Nanobody design against an ArsR family transcriptional regulator

The target is an ArsR family transcriptional regulator from Bacteriovoracales.

Target sequence: MNKVLKKAPIVAENLKLLAHEGRLKILCFLCDGEKSVSELEELTQLSQSQISQYLKKFEDKKIVRIRKDGKWSYYQICDQKMYSLIQSLHDIYCN

Starting nanobody (VHH), numbered sequentially along the chain: QVQLQESGGGLVQPGGSLRLSCAASGTSSRLYVMGWYRQAPGKERELVASISYFGTIKYAESVEGRFTISRDNVKNTLYLQMNSLKPEDTAMYYCRDHFSGSWGQGTQVTVSS

All structures and binding outcomes here are predictions, and none has been tested by experiment.

Step 1. With Y32K in CDR1 and H98L in CDR3, computed binding goes up. The starting binder cannot be placed reliably on the target, whereas this variant settles with K32 against target Q80 and Y83, a contact that suits lysine's long aliphatic stem. L98 finds no consistent partner, although neither change can be credited separately. Both are kept, and this design becomes the current lead.

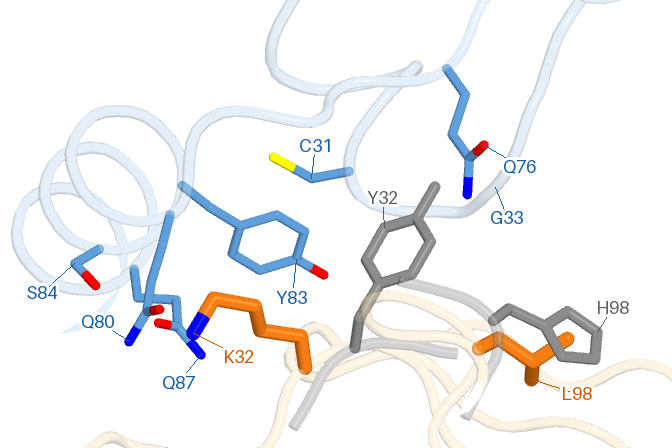
Y32K and H98L, with old side chains in gray, new ones in orange and target residues, including Q80, Y83 and S84, in blue. These views use one predicted model apiece and draw its polar contacts as dashes; the discussion ignores those that don't recur across predictions.

Step 2. S29D, V33L, I57T and G101L together raise computed binding. Binder position 29 gives up a hydrogen bond to target Q80, while L33 only grazes target C31, D32 and Y83, as valine did, and now also G33. Binder positions 57 and 101 make no lasting contact before or after. The changed residues' contacts do not explain the gain, though a new hydrogen bond from binder K32 to target S84 may contribute. All four changes carry forward.

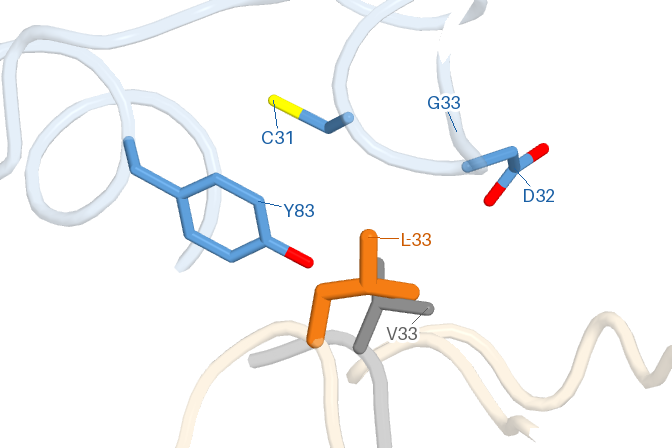
V33L beside target C31, D32, G33 and Y83.

Step 3. F99V, in CDR3, sends computed binding up sharply. Valine keeps the phenylalanine's contacts with target I77, Q80 and Y83, adds C78, and forms a backbone hydrogen bond to target R65. Elsewhere, binder L33 now rests against target G33 and Y83, and binder F54 trades target Q87 for D32. The smaller hydrophobic side chain probably lets the loop sit closer to the target. This design becomes the current lead.

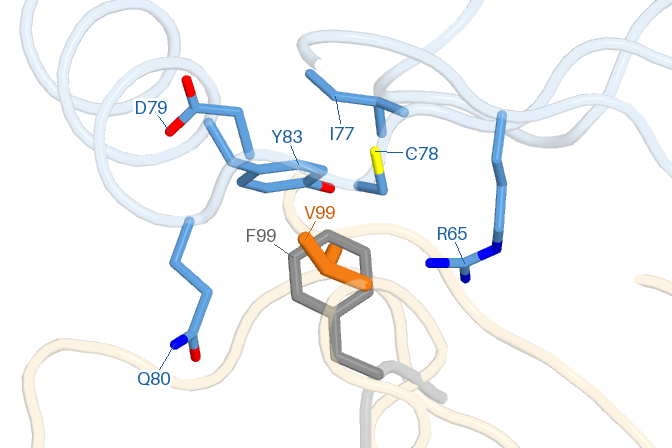
F99V among target R65, I77, C78, Q80 and Y83.

Step 4. After T56D and D97E, computed binding goes down steeply. In CDR2, T56 hydrogen-bonds to target D32; aspartate loses that bond and puts one negative charge beside another. Binder F54 also moves from target D32 to Q87. E97 gains a hydrogen bond to target Q80, which D97 only brushed, so repulsion at position 56 is the likelier cause, though it is not isolated. Neither change is kept.

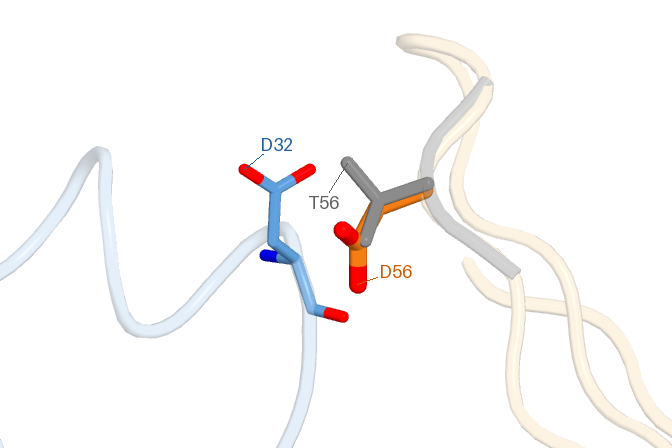
T56D next to target D32.

Step 5. S52T and S100G lower computed binding by a wide margin. T52 retains serine's hydrogen bond and packing with target D32, but G100 has no side chain to continue the contact with target Q80. The binder shifts, forming some new contacts while losing others, including the backbone hydrogen bond from its L31 to target Q87. Either threonine's extra methyl or glycine's flexibility could be responsible. The current lead stands.

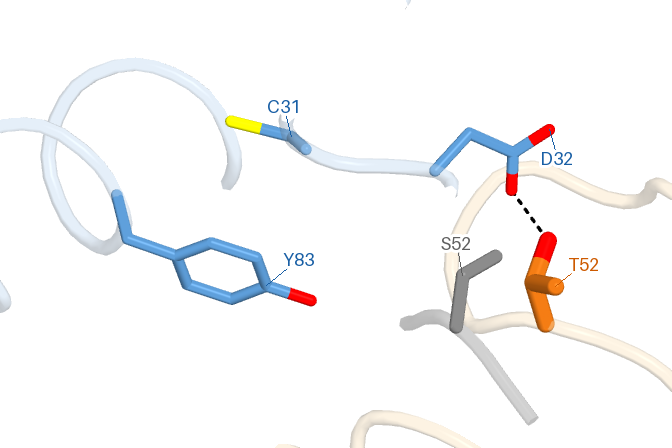
S52T with target C31, D32 and Y83.

Step 6. With F54E alone, computed binding falls sharply. In the current lead, this CDR2 ring lies against target C31, D32 and H90; the variant has no reliably modelled position on the target. Glutamate removes a broad nonpolar surface and would bring a negative charge near target D32, and either effect could hurt. The change is discarded.

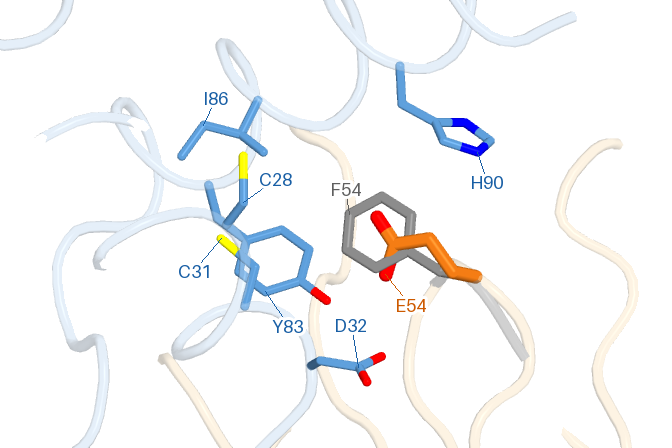
F54E overlaid on the earlier design's pose, near target C31, D32 and H90.

Step 7. F54R takes computed binding far below that of the current lead. Arginine could in principle pair with target D32, yet no convincing complex emerges. Since both charges fail here, the loss of the ring's fit against target C31, D32 and H90 is a better explanation than repulsion alone. The binder keeps F54.

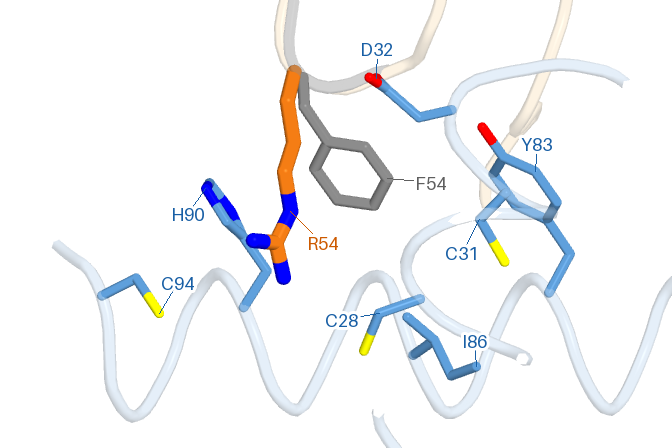
F54R overlaid on the earlier design's pose, near target C31, D32, H90 and C94.

Step 8. Combining R30S, Y53F, V99F and L101W brings a large drop in computed binding. The variant's placement is uncertain, so only the old contacts offer clues. Binder R30 forms a salt bridge with target D91, and binder Y53 hydrogen-bonds to the same residue; serine lacks the charge and phenylalanine the hydroxyl. V99F reverses step 3, and tryptophan adds bulk where L101 meets target R65. These effects cannot be separated, and the set is dropped.

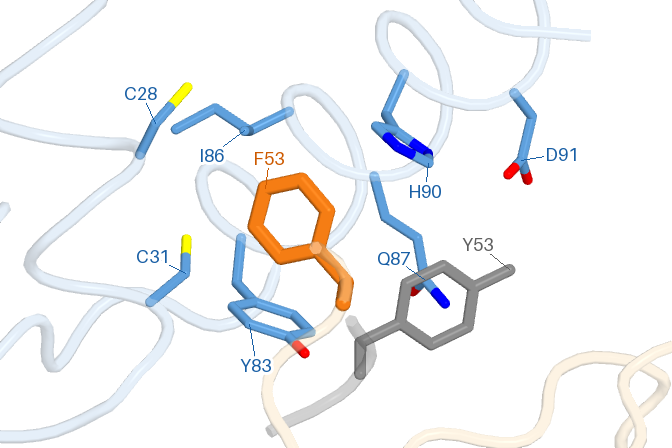
Y53F with target Y83, Q87, H90 and D91.

Step 9. R30K, L33K, L98Y and L101P cut computed binding heavily, leaving no trustworthy model of the complex. Lysine keeps the charge of R30 but lacks the branched head that suits hydrogen bonding around target S84, S88 and D91. L33K puts a charge where leucine lies on target G33 and Y83. Tyrosine and proline may disturb the stretch of CDR3 where L98 and L101 meet target R65. Any of these may contribute, and none is retained.

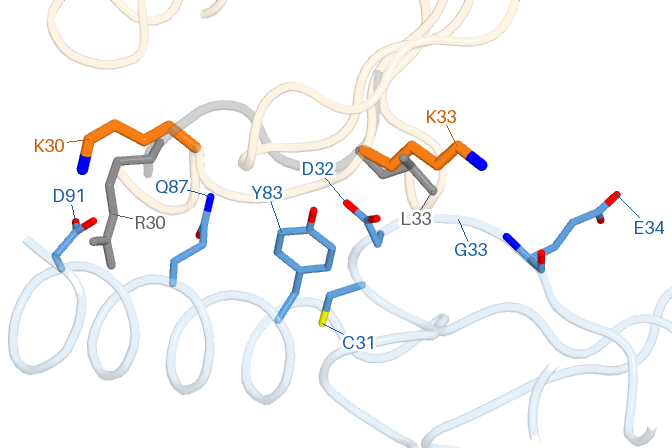
R30K and L33K superposed on the earlier design's pose, with target G33, Y83, Q87 and D91.

Step 10. Under L31I, S52R, V99P and S100T, computed binding goes far down, and the binder's position is unresolved. Proline has no amide hydrogen and restricts the backbone, which may break the bond from position 99 to target R65. Arginine is probably too large for the place of S52 against target D32. The other changes add branching near the backbone where L31 bonds to target Q87 and S100 touches target Q80. The current lead is unchanged.

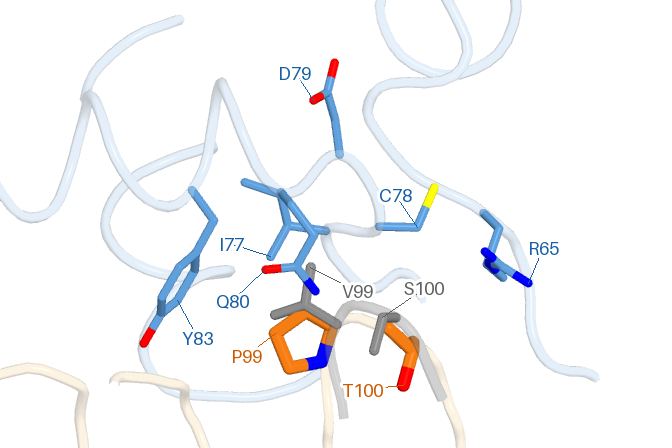
V99P and S100T near target R65, I77, C78 and Q80.

Step 11. The pair K32S and S52R greatly reduces computed binding, with no dependable bound arrangement. Serine is likely too short to lie along target Q80 and Y83 while bonding to S84, as binder K32 does. Arginine would complement the charge of target D32 but may crowd a site where S52 already fits. S52R has appeared only alongside other changes, so its share remains unknown. Both changes are set aside.

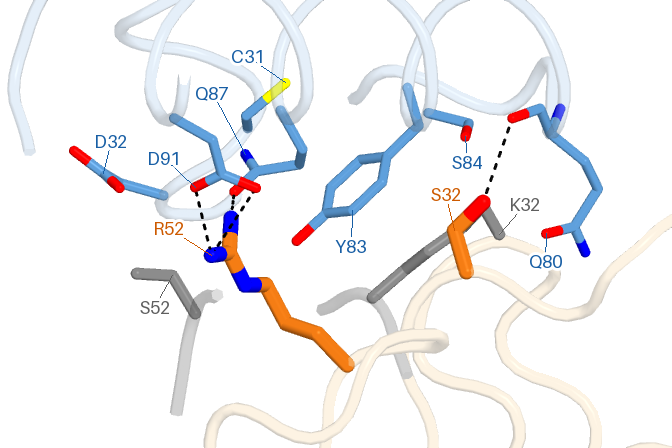
K32S and S52R with target D32, Q80, Y83 and S84.

Step 12. With L31R, F54V, T56V and L101F, computed binding declines steeply, and the variant cannot be placed with confidence. V54 is hydrophobic but offers less surface than the ring to target C31, D32 and H90. V56 resembles threonine in shape but has no hydroxyl for target D32. Larger side chains may also upset the contacts of L31 with target Q87 and L101 with target R65. No single cause is established, and the current lead stays.

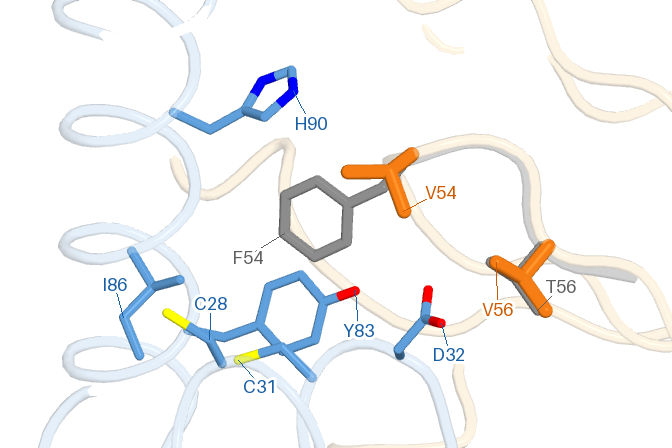
F54V and T56V laid over the earlier design's pose, with target C31, D32 and H90.

Step 13. R30S on its own drives computed binding sharply down. Arginine reaches along a target helix, hydrogen-bonding to the S84 backbone and S88, lying against Q87 and pairing with D91. Serine manages only a hydrogen bond to target Q87. Despite some new contacts elsewhere, the backbone bonds from binder L31 to target Q87 and binder L98 to target R65 disappear, suggesting that R30 helps seat the whole binder. Arginine is retained.

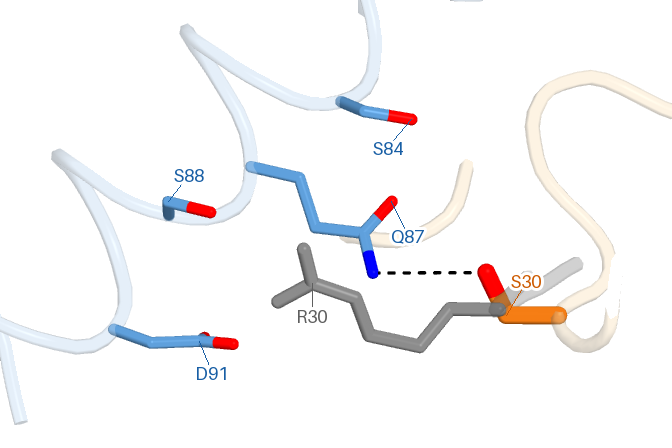
R30S facing target S84, Q87, S88 and D91.

Step 14. D29E, R30K, L31R and L101F produce a large fall in computed binding. E29 loses aspartate's hydrogen bond to target S84, present in the current lead. K30 merely skims target Q87, and R31 loses the backbone bond to it, so positive charge alone appears insufficient to hold CDR1 there. F101 extends from target R65 to Q76 and C78, but binder L98 and V99 lose their backbone bonds to R65, and binder R96 brings a like charge close to it. The changes are not adopted.

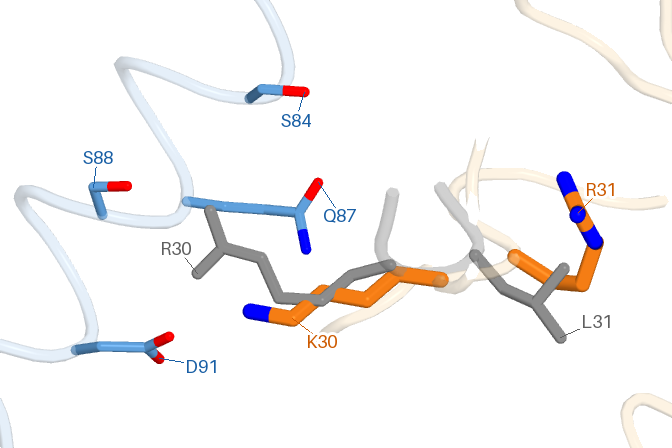
R30K and L31R beside target S84, Q87, S88 and D91.

Step 15. When L33S and F54P are introduced, computed binding drops a long way, and no clear binding mode remains. Serine removes most of the nonpolar surface that L33 sets against target G33 and Y83. Proline replaces the aromatic ring at target C31, D32 and H90 and may bend CDR2. Lost packing plausibly matters at both sites, and neither change carries forward.

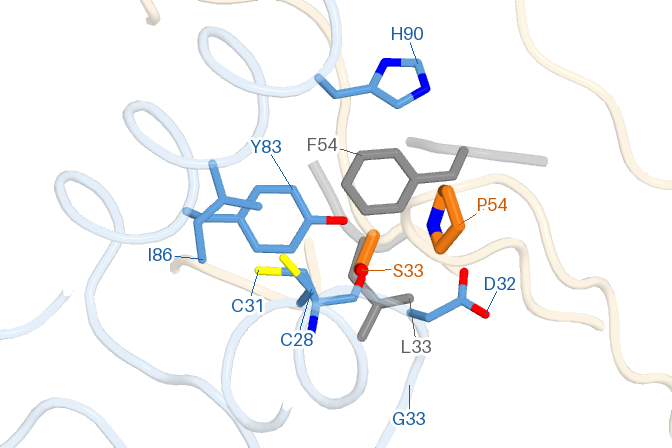
F54P and L33S overlaid on the earlier design's pose, with target C31, D32, G33, Y83 and H90.

Step 16. R30I lowers computed binding greatly. Isoleucine keeps none of arginine's contacts with target S84, Q87, S88 and D91. Binder L31, K32 and Y53 also lose interactions, which gains at binder F54 and D97 do not appear to offset. Together with R30S, this suggests that the site needs arginine's reach and charged, hydrogen-bonding tip. The change is rejected.

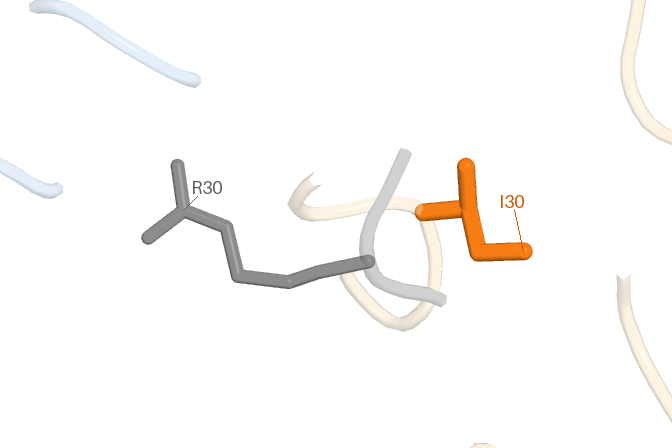
R30I, with the old binder superposed on the new pose.

The best design overall is the one from step 3, carrying S29D, Y32K, V33L, I57T, H98L, F99V and G101L. Its computed binding is far above that of the start, and its interface is predicted with confidence.

Final sequence: QVQLQESGGGLVQPGGSLRLSCAASGTSDRLKLMGWYRQAPGKERELVASISYFGTTKYAESVEGRFTISRDNVKNTLYLQMNSLKPEDTAMYYCRDLVSLSWGQGTQVTVSS

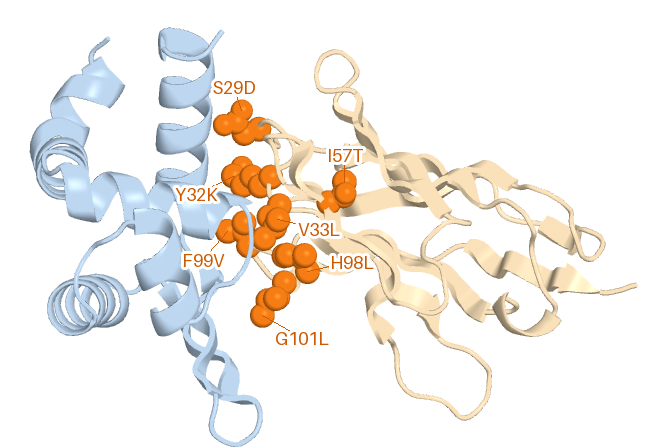
The whole final complex, with the target in pale blue, the binder in pale orange and side chains that differ from the start as orange spheres.

Along the target helix running from Q80 to D91, the predictions favor long binder side chains that combine packing with hydrogen bonding. Arginine at 30 has the clearest support, joined at target D91 by tyrosine at 53, while lysine at 32 spans target Q80, Y83 and S84. Around target C31, D32 and G33, they favor phenylalanine at binder position 54 and, on less direct evidence, leucine at 33 and small hydroxyl side chains, serine at 52 and threonine at 56. In CDR3, they favor a compact valine at 99 against target I77, C78, Q80 and Y83, with the backbone of binder residues 98 and 99 bonded to target R65.

The predictions argue most directly against serine or isoleucine at binder position 30, either charge at 54, and a bulky ring at 99. Combined changes also suggest avoiding an acid beside target D32, extra bulk at binder position 52, polar residues at 33, and proline in the contacting loops.